Side-chain changes in a nanobody against a type I restriction enzyme R protein domain

Target, a type I restriction enzyme R protein N-terminal domain-containing protein from Candidatus Levybacteria: MTSREITREGPTDITDIQGIAEQQFFLLLKAKLPQRTTVDYESQIFRSSNGGGRIEATVPDFIITKPNGVKIAIEITTENQNGTDPKEKQKRVMRTVAPELRYVVLYRENLMAIQRRHPEFNFFNGKKIKK

Starting nanobody: QVQLQESGGGLVQPGGSLRLSCAASGRIYDDDIVSWFRQAPGKEREFVAVAIWILGLTFYADSVQGRFTVSRDDAKNTVYLQMNSLKPEDTAVYYCAIQKNGVGAPSSTYWGQGTQVTVSS

Predicted structure:
């Protein structure tokens, strides 16, 4: 059993983004993306049954739509990718529910590399932007 | 498992150019994240470049911005680092790394064994 469901519509308001790293990444995407790319925060939920019949679900941090209509799901985390991948469940759900949708996970090392070049984005010690 | 092998290193005079190659034993997909790192003797490994192909974004260390370019050739399953205007401080062993998300290989970051670049007058 699989499903996809829109959970949020309309332009993303940065103050609705719950995590500091996610807010900073949203700012980076808005600053760096090509024209007419859209960035939707937590806009769809993906659900599948696992081998035991239990429903697993994930909501990617962002779904990006390129001007040509191609969609990319982005997940970011401030955790490292190590022997136990903290995003393995999310990857499994996405592979099962939406194998045609590109799904990219950025880990702590990726965010650190970006921040080193672009220190205006503070993924780890920034202030949360509130309404 | 993905095995990576860097090549194209060597000795070059300041101001010269080299193109490093990173050949992968498995398919490299758009949603894989490719990075280049370098390590000089006695120093920690430092970031050089990261390519997030699927977003059309690349980021470079300040020390190489404008001089280095990441690219790829899908037909050859190879990633490149074009290094122009080389300086003695670019001397290091260069490593490529590919972060896989579970397609074609288990989810992990895979590293090459490195290729030496020496910039000397």
């Amino acid at each position: 059993m699989t499903s996809r469901e829109i959970t949020r519509e309309g332009p993303t308001d940065i103050t609705d983004i719950q995590g500091i790293a996610e807010q900073q990444f949203f700012l980076l995407l808005k600053a760096k993306l090509p024209q007419r790319t859209t960035v939707d925060y937590e806009s769809q939920i993906f659900r599948s049954s696992n081998g035991g019949g239990r429903i697993e679900a994930t909501v990617p941090d962002f779904i990006i739509t390129k001007p040509n209509g191609v969609k990319i799901a982005i997940e970011i985390t401030t955790e490292n990718q190590n022997g136990t991948d903290p995003k393995e469940k999310q990857k499994r759900v996405m592979r099962t529910v939406a194998p045609e949708l590109r799904y990219v996970v950025l880990y702590r090392e990726n965010l650190m590399a970006i921040q080193r070049r672009h220190p205006e984005f503070n993924f780890f010690n920034g202030k949360k932007i509130k309404k | 498992q993905v095995q990576l092998q860097e090549s194209g290193g060597g000795l070059v005079q300041p101001g010269g150019s080299l193109r490093l190659s990173c050949a992968a034993s498995g398919r490299i997909y758009d949603d894989d994240i490719v990075s280049w790192f370098r390590q000089a003797p006695g120093k920690e490994r430092e970031f050089v470049a990261v390519a997030i192909w699927i977003l059309g974004l690349t980021f470079y260390a300040d020390s190489v911005q404008g001089r280095f370019t990441v690219s790829r050739d899908d037909a050859k399953n190879t990633v490149y680092l074009q290094m122009n205007s080389l300086k003695p401080e670019d001397t290091a062993v260069y490593y490529c790394a590919i972060q896989k998300n579970g397609v074609g290989a288990p989810s992990s970051t895979y590293w090459g064994q490195g290729t030496q670049v020496t910039v000397s007058s």

The site combined a largely hydrophobic patch (target L28, L29, L33, I72, I74, V104, L106, I114) with charged residues such as K66, K91, R102 and R117. Numbering is sequential along each chain, rather than following an antibody scheme. All structures and binding effects described here were computed, not measured.

The first variant was I54A, in CDR2, where the isoleucine packed against target I72, R102 and V104. The calculation strongly favored it, and it became the current lead. Alanine still touched I72, and its backbone hydrogen-bonded to target K66. In this setting, a smaller side chain may have let the loop settle more comfortably.

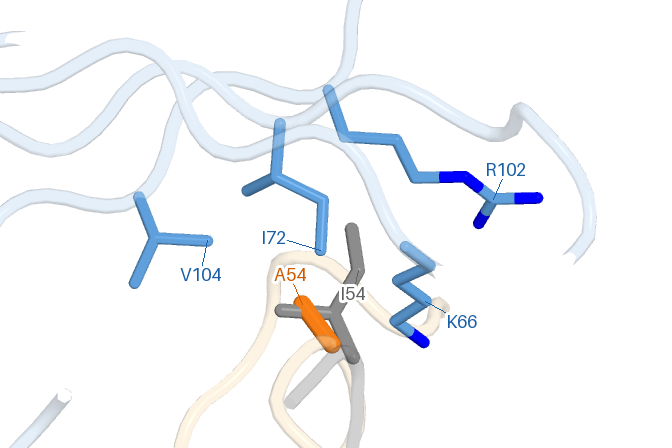
I54A with target K66, I72, R102 and V104, showing the old side chain in gray, the new one in orange and the target in blue. Dashes in these pictures mark polar contacts in a single prediction; the description keeps to bonds found in a majority of the models.

G104R replaced a CDR3 glycine that had no lasting target contact. It scored below the current lead. Arginine found no partner either, while binder N101 stopped packing on target K91 and binder S107 began to, suggesting a shifted loop.

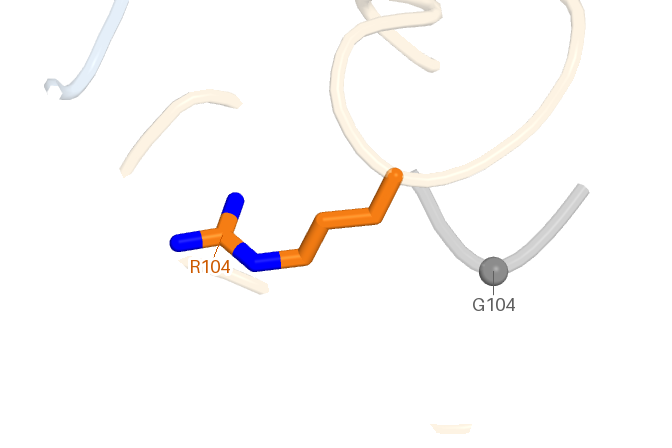
G104R, with the old binder overlaid on the new pose and no target residue near enough to draw.

L55R+Q99M changed a CDR2 leucine resting on target I74 and a CDR3 glutamine hydrogen-bonded to target N110. The predicted effect was strongly negative. No reliable binding arrangement emerged. Placing charge in a hydrophobic patch or losing the hydrogen bond could each be responsible.

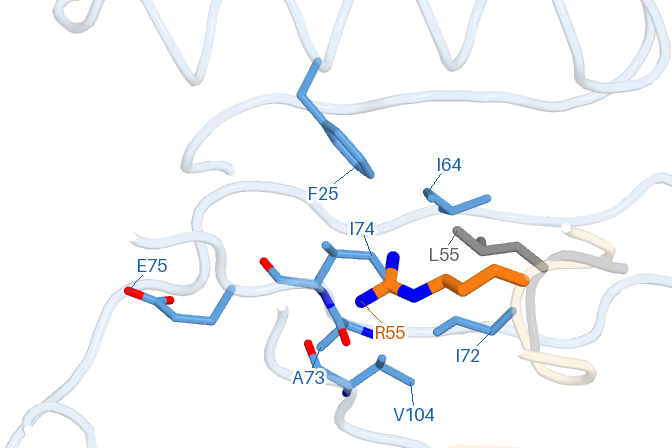
L55R overlaid on the earlier design's pose, near target F25, I64, I72, I74 and V104.

V103P altered a CDR3 valine with no stable hold on the target. It outperformed the current lead in silico and replaced it. Proline made no steady contact either, and binder N101 lost its hydrogen bond to the target Y103 backbone. The contacts do not explain the gain, though proline may have stiffened the loop usefully.

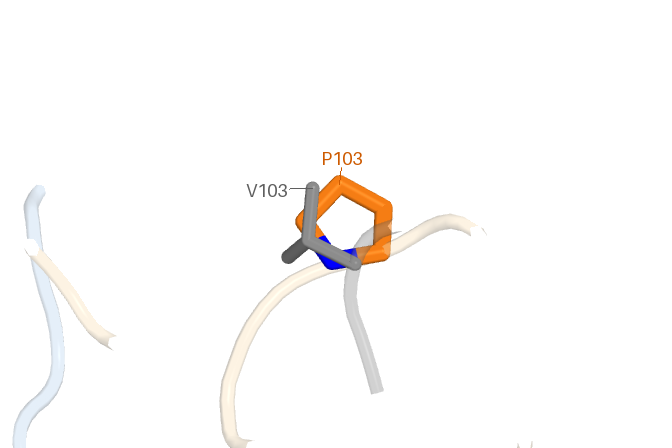
V103P, with no target residue close enough to show.

I52W enlarged a CDR2 residue that lay against target L106. It was predicted to be highly deleterious. The complex could not be modelled with confidence, perhaps because the indole ring was too big for the space isoleucine had filled.

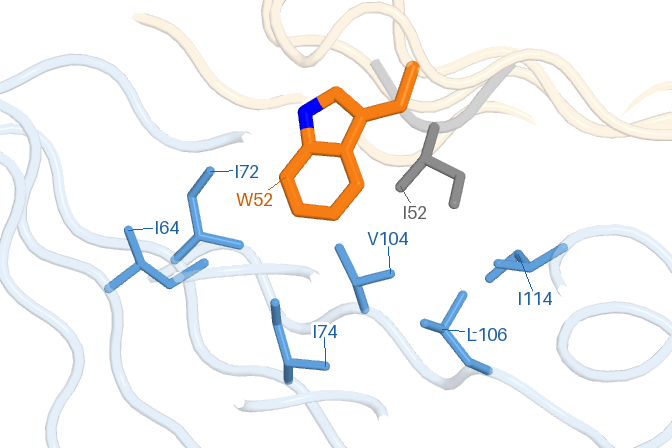
I52W with target I64, I72, I74, V104, L106 and I114.

Next came D31Y+S108Y. In CDR1, D31 packed on target R102 and Y103, forming a salt bridge with the former and a hydrogen bond to the latter's backbone; in CDR3, S108 grazed target Q81. The pair scored far below the current lead. Y31 kept only the packing on R102, Y108 still grazed Q81, and binder N101 lost its hydrogen bond to target K91. Removing the aspartate's polar contacts was a plausible cause, although it was not tested separately.

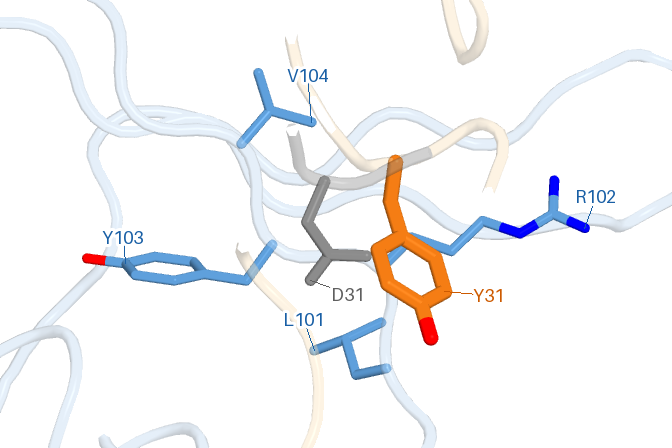
D31Y with target L101, R102, Y103 and V104.

A54V+S107N changed the alanine beside target K66 and I72, along with a CDR3 serine hydrogen-bonded to target D85 and K91. The calculation strongly disfavored it. Valine kept the K66 bond and reached target R102 and V104, but asparagine merely brushed target Q81 and G83. Losing the serine's bonds may have outweighed the added packing.

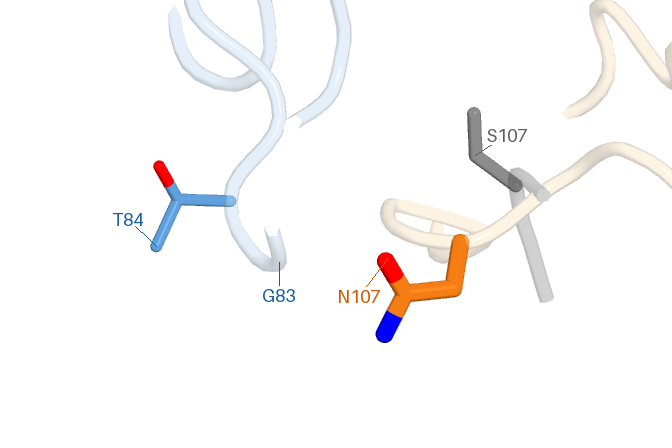
S107N near target G83 and T84, with the old binder overlaid on the new pose.

Y29I replaced a CDR1 tyrosine that only skimmed target R102. It underperformed badly in silico. Isoleucine had no steady contact, and binder L55 lost its packing on target L33. The tyrosine may have supported the nanobody's loops, since its own contact hardly explains so large an effect.

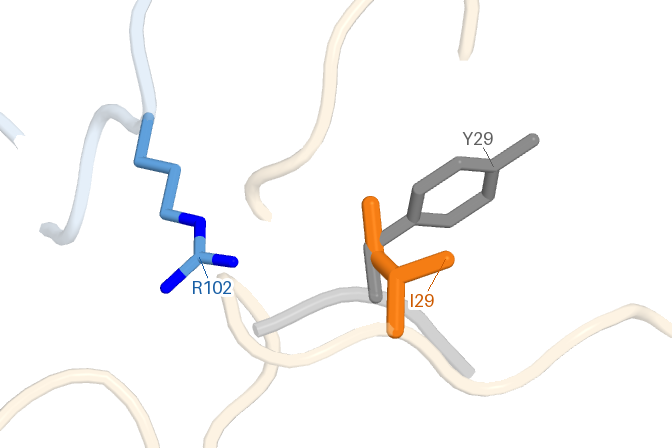
Y29I with target R102.

L55I rearranged a side chain that by now packed against target L29, L33 and I74. The predicted effect was negative. Isoleucine touched these and neighboring residues only lightly, suggesting that branching close to the backbone fitted the patch less well.

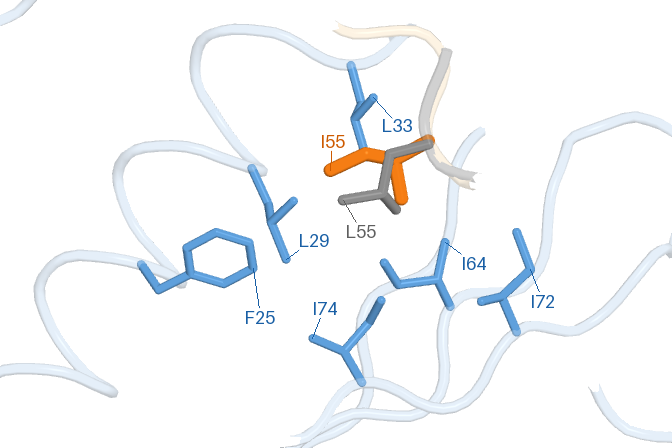
L55I with target F25, L29, L33, I64, I72 and I74.

F59I+S108F changed a CDR2 phenylalanine lying on target L28, I114 and H118, plus the serine at the edge of target Q81. It scored far lower than the current lead. I59 touched I114 and target R117 but lost L28 and H118, F108 found no steady partner, and some CDR1 contacts disappeared. The ring at 59 probably covered this surface better, though either change could have contributed.

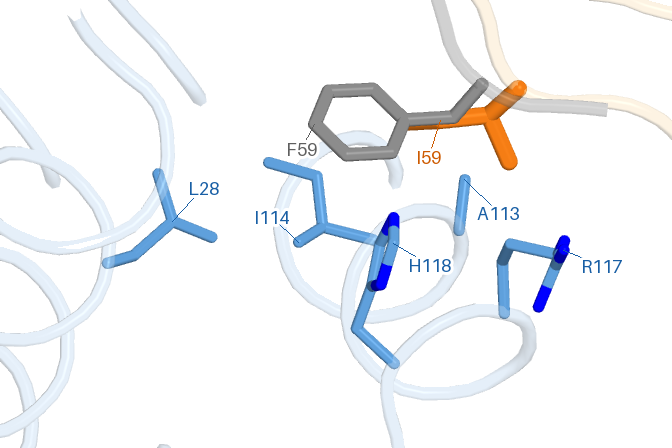
F59I with target L28, A113, I114, R117 and H118.

L55V shortened the leucine packed on target L29, L33 and I74. It was heavily disfavored by the calculation. Valine made only glancing contacts with target L33, I64 and I74, and binder L57 also lost L33. Together with L55I, this suggested that the patch needed leucine's reach and shape.

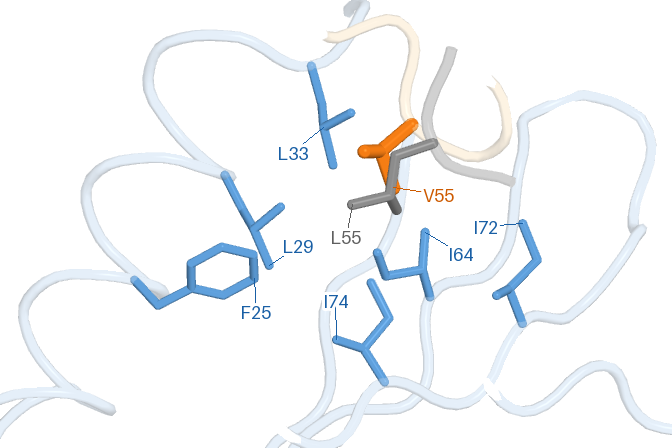
L55V with target F25, L29, L33, I64, I72 and I74.

W53L+S108G replaced a CDR2 tryptophan lacking any steady target contact and the serine grazing target Q81. It was predicted to be beneficial and became the current lead. The contacts were essentially unchanged, so they neither explain the gain nor show which change produced it.

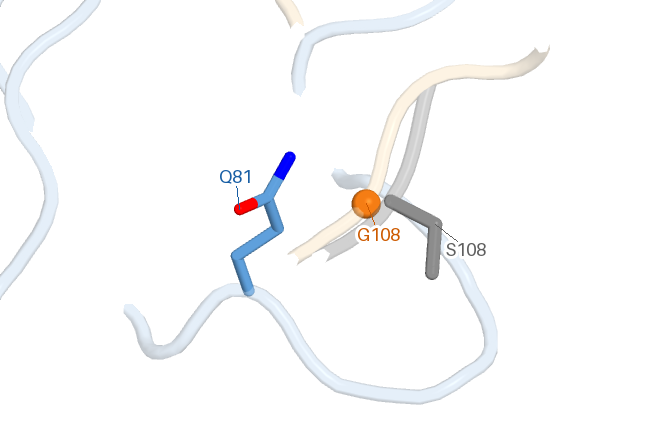
S108G with target Q81.

D31E+A54I lengthened the aspartate bonded to target R102 and Y103, and restored isoleucine beside target K66 and I72. It scored below the current lead. Glutamate kept the salt bridge but lost the Y103 backbone bond, while isoleucine added packing on target R102 and V104. Several CDR3 contacts also vanished, so the larger pair may have displaced the binder.

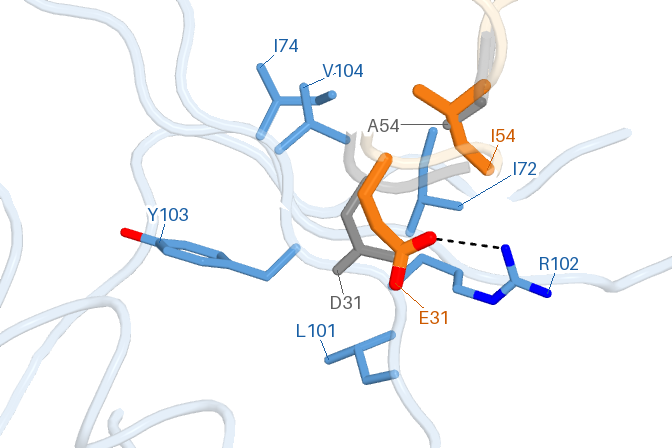
D31E+A54I with target I72, I74, L101, R102, Y103 and V104.

A54I+G104R changed the same alanine together with the CDR3 glycine, which still had no steady partner. It was predicted to be about neutral, and the current lead stayed. Isoleucine added packing on target R102, Y103 and V104, arginine hydrogen-bonded to the target P99 backbone, and the R102 salt bridge passed from binder D31 to D30. Gains and losses apparently balanced, so the cost of bulk at 54 seemed to depend on context.

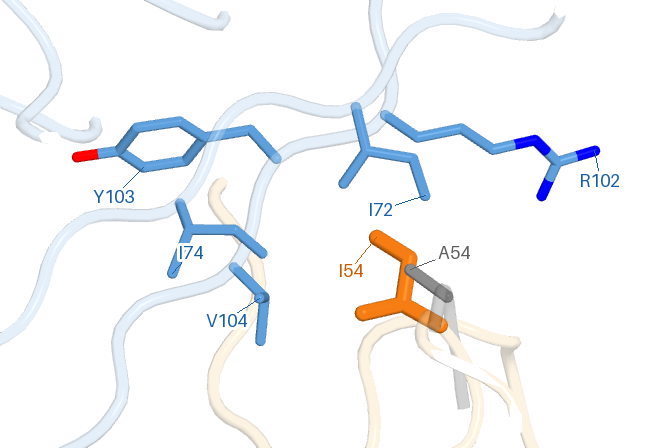
A54I with target I72, I74, R102, Y103 and V104.

D31E+G104R altered the aspartate held by target R102 and Y103 and that same free glycine. It underperformed the current lead in silico. Glutamate touched only target V104, and arginine had no steady partner. Binder D30 took over the salt bridge, but binder I33 and L55 lost some packing, which may account for the decline.

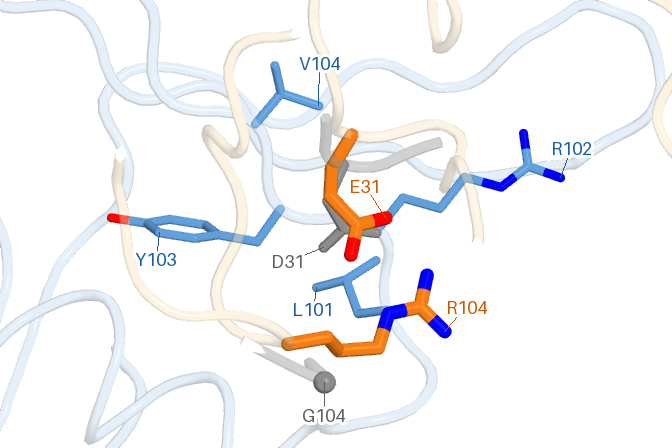
D31E+G104R with target L101, R102, Y103 and V104.

The best design carried W53L+I54A+V103P+S108G and scored far above the starting nanobody, with a confidently modelled interface.

Final sequence: QVQLQESGGGLVQPGGSLRLSCAASGRIYDDDIVSWFRQAPGKEREFVAVAILALGLTFYADSVQGRFTVSRDDAKNTVYLQMNSLKPEDTAVYYCAIQKNGPGAPSGTYWGQGTQVTVSS

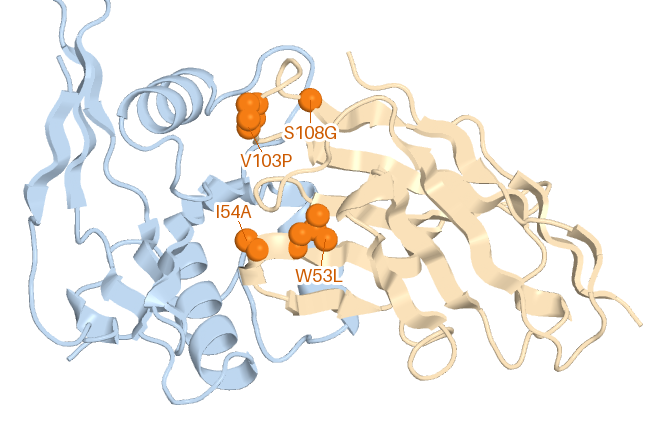
The final complex, with the target in pale blue, the binder in pale orange and side chains differing from the start as orange spheres.

For this target, the predictions favor closely fitting hydrophobic side chains in CDR2: isoleucine at 52 against target L106, leucine at 55 against target L33 and I74, and probably phenylalanine at 59 across target L28, I114 and H118. Around them, they favor short polar residues, with binder D31 at target R102 and Y103 and binder S107 at target K91, although both were changed only in pairs. Binder D62 and Q65 at target R117, and binder N101 at target K91, also carried the modelled interface but were never varied.

The predictions further favor alanine at 54, proline at 103, the L53 and G108 pair, and keeping Y29 despite its minimal contact. They argue against tryptophan at 52, beta-branched residues at 55 and arginine alone at 104. Arginine at 55 and aromatic rings at 108 are also suspect, having appeared only in strongly disfavored pairs.